# Fitting a nanobody to MORN repeat-containing protein 2

The site on MORN repeat-containing protein 2 mixes oily and charged side chains across a set of strands and loops. A binder must shield nonpolar surface from water without burying a charge that has no partner, and it must satisfy any backbone groups it covers.

Target sequence: MNCVFQLFLLFSTEGECSRLASGVIMRSGTGKHTSENGIVYTGEWHEDKMHGTGTLQLPSGALYEGEFKDNMYHGTGTYTFPDGSTYKGHFHKNRLEGEGAFTNMQGLVWTGEFHGKAALGLKMQHNI

Starting nanobody (VHH) sequence: QVKLEESGGGLVQAGGSLRLSCAASERTILIIEAAWFRQAPGAEREFVAVITFNGDSTYYADSVKGRFTISRDNAKVTVYLQMNNLKREDTAVYFCAVEIFEGAGGAFSLEDYWGQGTQVTVSS

Predicted complex (target, then binder):
Amino acid sequence: MNCVFQLFLLFSTEGECSRLASGVIMRSGTGKHTSENGIVYTGEWHEDKMHGTGTLQLPSGALYEGEFKDNMYHGTGTYTFPDGSTYKGHFHKNRLEGEGAFTNMQGLVWTGEFHGKAALGLKMQHNI
Amino acid sequence: QVKLEESGGGLVQAGGSLRLSCAASERTILIIEAAWFRQAPGAEREFVAVITFNGDSTYYADSVKGRFTISRDNAKVTVYLQMNNLKREDTAVYFCAVEIFEGAGGAFSLEDYWGQGTQVTVSS
């Protein structure tokens, strides 16, 4: 079944949902959610969590495209920093972790093993 | 490991100027984003200024607009905060925060780092 919900300009959500035996409705399948702090998620859901493939646009201008697990970047993906540089590679619980490539704004590429957390924008994690 | 060295703080009379510096280590490949924060005694740390490197995009807290300028020198791997027309309410410990791409030999890190803080004291 599908859900459409918009509370004024505070937030909106639309997409596929499922109903539990308790009667609780949860986002499940594909959908879009816009939070009141300006975060936009478009992609797959599992029991009200970002889970599977999706995109997350942050208010900072940062963008994540790739895999999610339990509301976190997890698996493979591409993180675009506010300056336009990118990391493409592996993530574990929102952290860069494993083989990947960093490309700066000039197109220069560094490949290898990465670890760490994208800075100031990523720590503004979202309540979705 | 990347170390940040903050300098340029001190005592200055109201209306005066100071320039803070935050220098990253030689291992830094690129500064992706840099910011200044400050914390007055008994207060929470507050945002002051940020610079992104996508064409010198800057943003300032309302309390410092027109008086403070954030800038960078990529050759020296250094971020600056020029503080003009200082007021008593600008008295605080100032911290730089940077998102740094660093590493060598196929092993790389993208992390944010904080300086230890430098005291700025504005007197009457």

Every structure and outcome here reflects how a predictive model sees the interface, and none is a laboratory measurement. Residues are numbered sequentially along each chain, without an antibody numbering scheme.

In each round, a script makes substitutions in the baseline, the best design so far. Substitutions always refer to the binder, usually to its variable loops, the CDRs. The first baseline is the starting nanobody, which the calculation cannot place reliably on the target.

## Round 1: D112E

D112 in CDR3, which has no established partner, gains a methylene group and keeps its charge. The variant ranks lower. Its placement remains uncertain, so contacts cannot explain the drop.

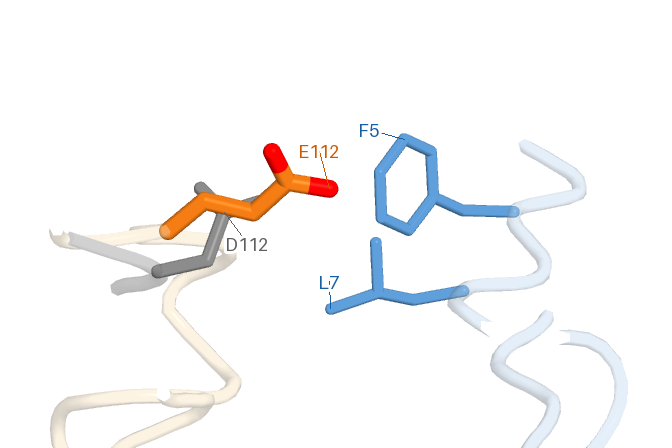
D112E near target F5 and L7, with the old binder overlaid on the new pose; close-ups show old side chains in gray, new ones in orange and target residues in blue. Each close-up shows one of several predicted models, with close polar atoms joined by dashes; the text follows the consensus of the predictions, so the two can differ.

## Round 2: A107P and D112I

Proline stiffens CDR3 at A107, while isoleucine removes the charge of D112; neither original residue has a dependable contact. The calculation disfavors the pair, and no clear binding mode appears.

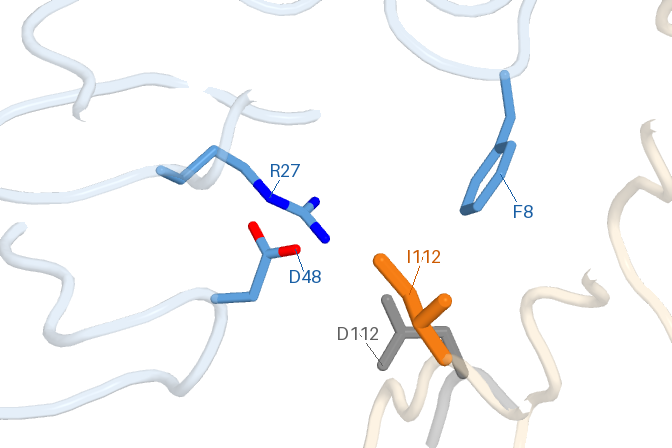
D112I near target F8, R27 and D48, with the old binder overlaid on the new pose.

## Round 3: F108Q and L110A

Two hydrophobic CDR3 residues without known partners change, one becoming polar and the other small. This design ranks lower and is still unplaced. Losing nonpolar surface may matter, but no contact confirms it.

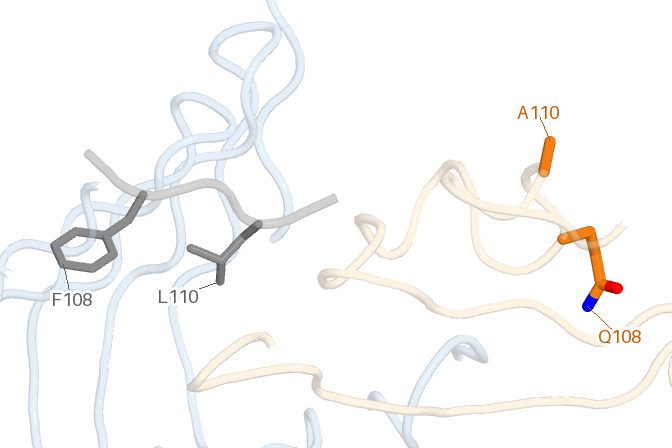
L110A and F108Q, with the old binder overlaid on the new pose and no target residue close enough to draw.

## Round 4: G106H and L110Y

Rings replace G106 and L110 in CDR3, whose neighbors on the target are undefined. The result is disfavored, with a pose too doubtful to interpret.

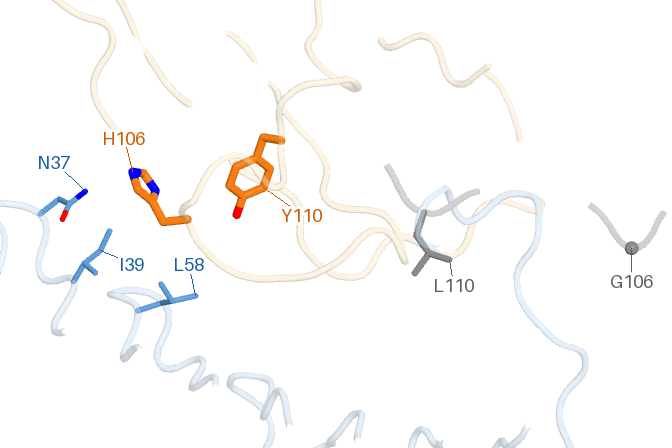
L110Y and G106H near target N37, I39 and L58, with the old binder overlaid on the new pose.

## Round 5: F53I and N54S

In CDR2, F53 loses its ring and N54 shortens; neither has an assigned contact. The pair ranks below the baseline and leaves the orientation unresolved.

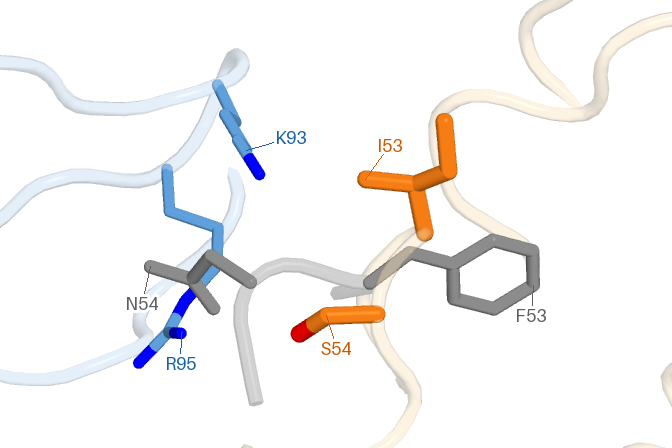
N54S and F53I near target K93 and R95, with the old binder overlaid on the new pose.

## Round 6: F53E

The same CDR2 phenylalanine now becomes an acid. The calculation disfavors this too, without supplying an interface that would explain why.

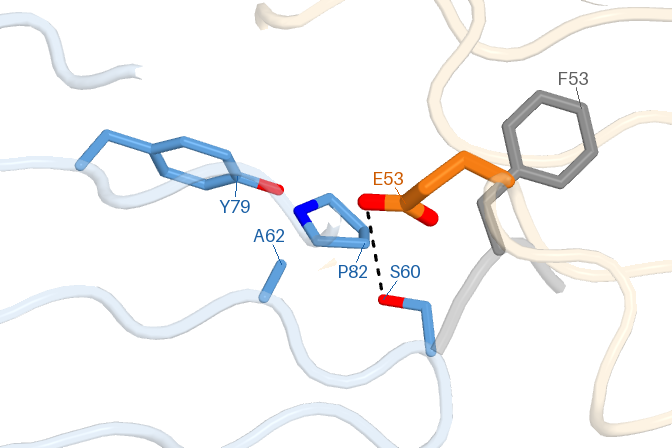
F53E near target S60, A62, Y79 and P82, with the old binder overlaid on the new pose.

## Round 7: E99G and S109E

CDR3 loses an acid at E99 and gains one at S109, both positions lacking reliable contacts. The variant ranks lower, and where it sits remains unclear.

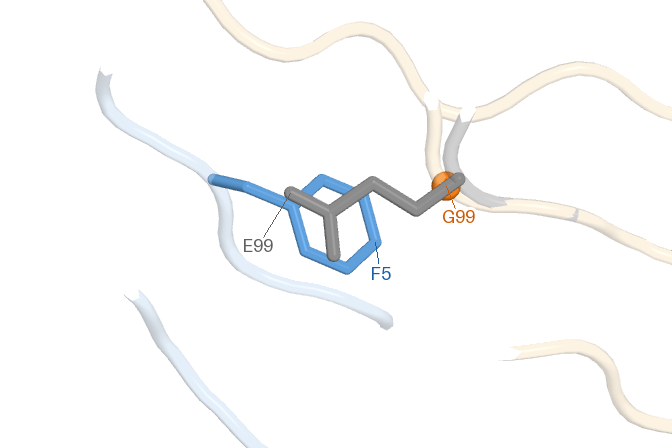
E99G near target F5, with the old binder overlaid on the new pose.

## Round 8: G106M and E111Y

Methionine and tyrosine add nonpolar bulk to CDR3 in place of G106 and E111, which have no identified partners. The combination is disfavored and yields no trustworthy complex.

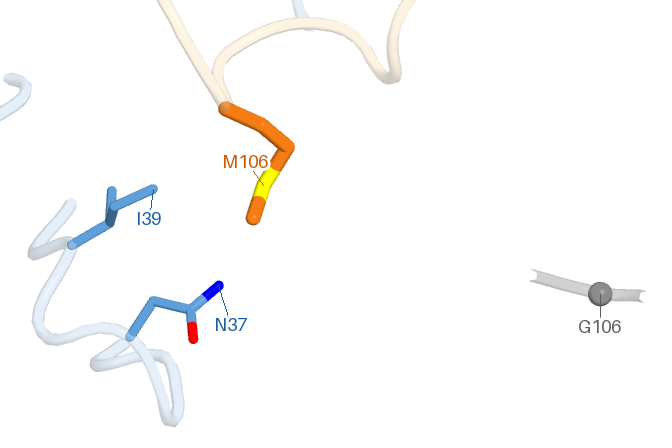
G106M near target N37 and I39, with the old binder overlaid on the new pose.

## Round 9: S109G

S109, with no defined contact, becomes glycine, giving the CDR3 backbone more freedom. The design ranks lower and still fails to settle, so the starting sequence remains the baseline.

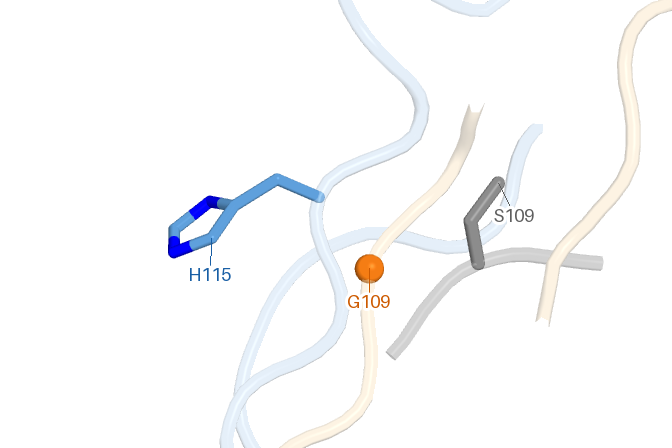
S109G beside target H115.

## Round 10: G106R and A107T

G106 takes on a long, positively charged side chain and A107 a branched, polar one; neither CDR3 residue has an established contact beforehand. The calculation favors the pair, which becomes the baseline.

The binder now has a credible pose. Its R106 forms a salt bridge with target E99, rests against G112 and makes a backbone-to-backbone hydrogen bond with E113. Binder T107 only grazes target E113 and H115.

The charge pair may fix CDR3 alongside this strand, a role that methionine and mostly neutral histidine would fill poorly. Arginine is never tested alone, however, so the gain belongs to both substitutions.

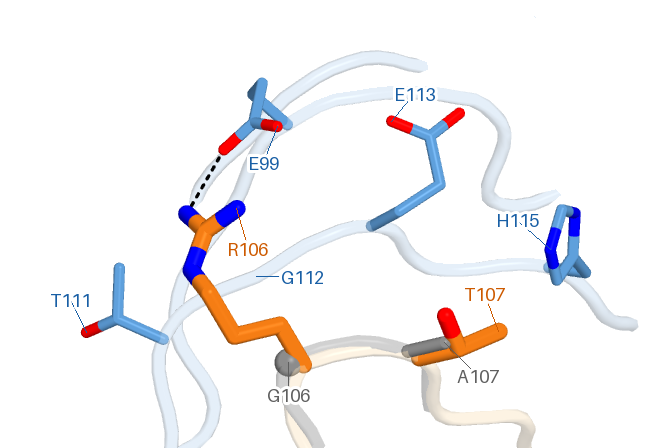
G106R and A107T with target E99, T111, G112, E113 and H115.

## Round 11: E111I and D112G

Both of these CDR3 acids are replaced by uncharged residues. In the baseline, binder E111 forms a salt bridge with target R95 and touches G116, while binder D112 lies against target L120.

The variant ranks far lower, and the reliable pose disappears. Isoleucine cannot pair with arginine, and glycine removes a side chain while loosening the loop. Either change could be responsible.

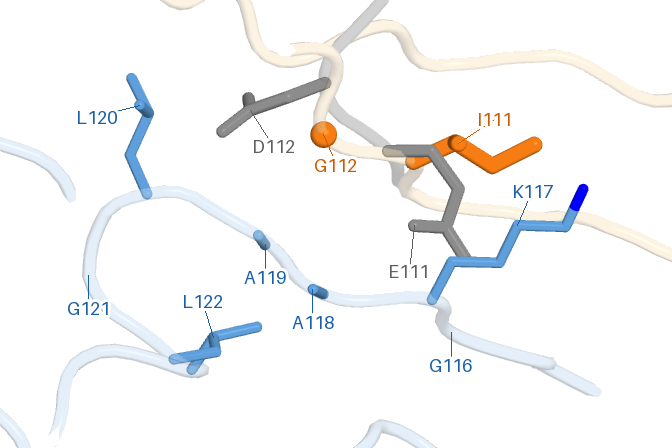
D112G and E111I with target residues G116 through L122.

## Round 12: L110I and D112E

These CDR3 substitutions alter shape and reach while preserving chemistry. Binder L110 nestles against target F81, L96 and F102, and its backbone hydrogen-bonds to those of H115 and K117. Binder D112 touches target L120. The pair ranks higher and is carried forward.

I110 keeps the leucine's contacts, while E112 trades the L120 contact for a salt bridge with target K123. Elsewhere, binder F37 meets target K123, and binder T52 meets target P82 and D83. Binder I29 and L30 leave target W110 and F102, respectively, and binder E33 loses its hydrogen bond to the target L122 backbone.

Glutamate's longer reach may help, although the isoleucine and the wider rearrangement could also contribute. D112E alone is disfavored in round 1, so any benefit apparently depends on the surrounding sequence.

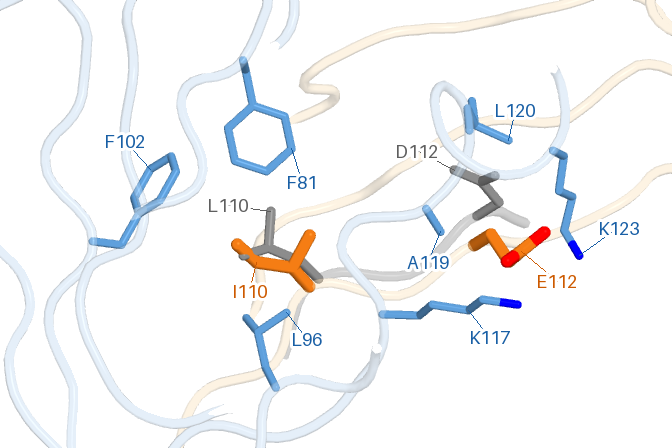
L110I and D112E with target F81, L96, F102, K117, A119, L120 and K123.

## Round 13: F108L and S109E

In CDR3, a ring becomes aliphatic and its neighbor becomes acidic. Binder F108 covers target W110, T111, G112 and F114, with backbone hydrogen bonds to E113 and H115. Binder S109 only brushes target H115.

The calculation strongly disfavors the pair and can no longer place the binder. Leucine may cover the aromatic patch poorly, or the new acid may be repelled by target E113. Their effects cannot be separated.

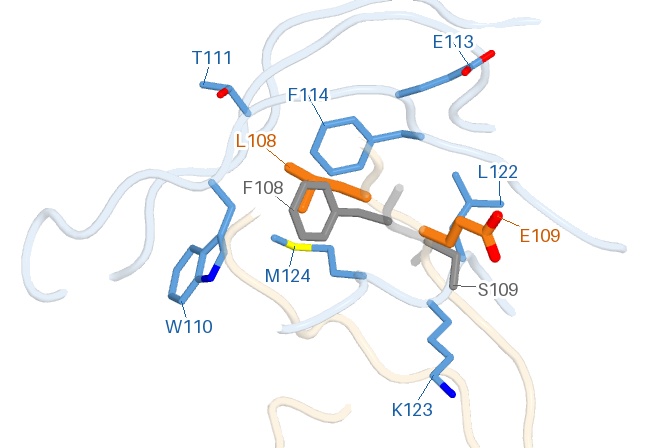
F108L and S109E with target W110, T111, E113, F114, L122, K123 and M124.

## Round 14: E99L

Leucine replaces binder E99 in CDR3, which sits against target F81, A118 and L120 and hydrogen-bonds to the A119 backbone. This single substitution is favored and joins the baseline.

L99 gives up the hydrogen bond and contacts target F81, A119 and L120. Binder E112 gains a hydrogen bond to the target G121 backbone, while binder F37 loses touch with target K123.

Removing a charge from water is costly, and these nonpolar neighbors offer no countercharge. Leucine probably fills the space without that penalty. Glycine, tried with S109E in round 7, would remove the charge but fill nothing.

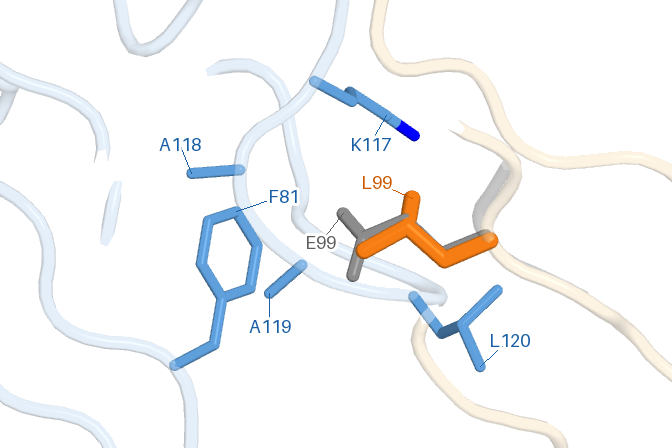
E99L with target F81, K117, A118, A119 and L120.

## Round 15: T52A and A104R

T52 in CDR2, which touches target P82 and D83, shrinks to alanine. A104 in CDR3, which has no persistent contact, becomes arginine. The ranking is essentially unchanged, and the baseline stays.

A52 retains only D83, and R104 finds no steady partner. Binder S57 picks up target P82 and binder A97 picks up target L120, while binder L99 loses target A119. These small gains and losses may cancel.

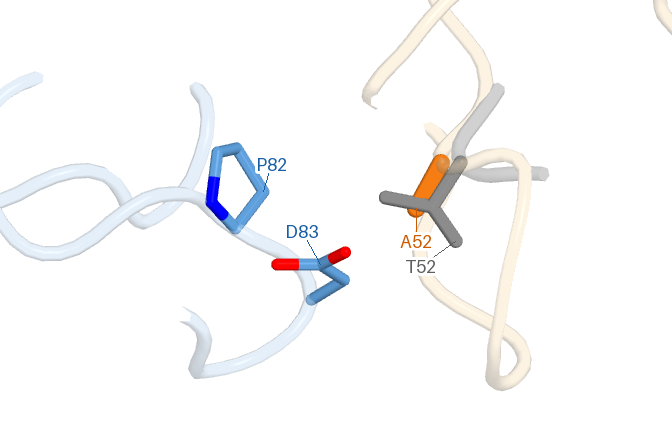
T52A with target P82 and D83.

## Round 16: I32L and S57N

I32 in CDR1, which leans on target F81 and F102, becomes its isomer leucine. S57 in CDR2, which skims target P82, becomes asparagine. The variant ranks about level with the baseline and is not adopted.

L32 touches the same rings, and N57 hydrogen-bonds to the target P82 backbone. That bond may simply replace one made with water, for little net gain.

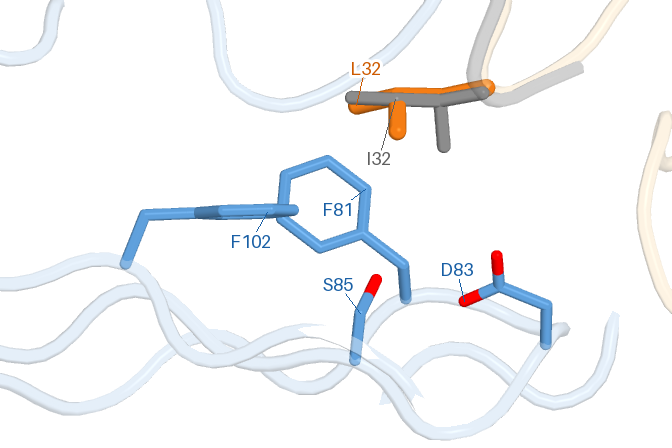
I32L with target F81, D83, S85 and F102.

## The resulting design

The best design is the one from round 14, carrying E99L, G106R, A107T, L110I and D112E, all in CDR3. It ranks far higher than the start and has a confidently predicted interface, though real binding remains untested.

Final sequence: QVKLEESGGGLVQAGGSLRLSCAASERTILIIEAAWFRQAPGAEREFVAVITFNGDSTYYADSVKGRFTISRDNAKVTVYLQMNNLKREDTAVYFCAVLIFEGAGRTFSIEEYWGQGTQVTVSS

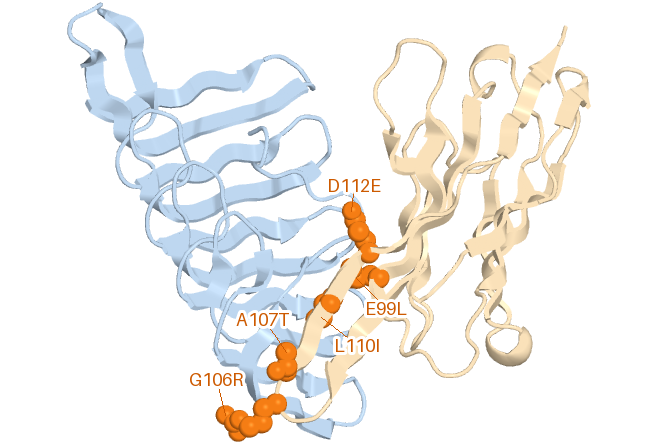
The whole final complex, with the target in pale blue, the binder in pale orange and side chains that differ from the start as orange spheres.

## What this target asks of a binder

The predictions favor a CDR3 that pairs its backbone with the target's, using binder positions 106, 108 and 110 against target E113, H115 and K117.

Nonpolar side chains cover the neighboring surface. Binder F101 and F108 meet the aromatic patch around target W110 and F114. Leucine or isoleucine at binder positions 32 and 110 suits target F81 and F102. Leucine at binder position 99, beside target F81 and L120, is the one improvement isolated by a single substitution.

Charges are favored where they have partners: binder R106 with target E99, and binder E111 with target R95. In the final model, binder E112 pairs with target K117, while framework E44 takes target K123. The CDR2 contacts near target P82 appear more tolerant of change.

The calculations argue against an acid at binder position 99, against removing the acids at 111 and 112 together, and against combining a smaller residue at 108 with an acid at 109.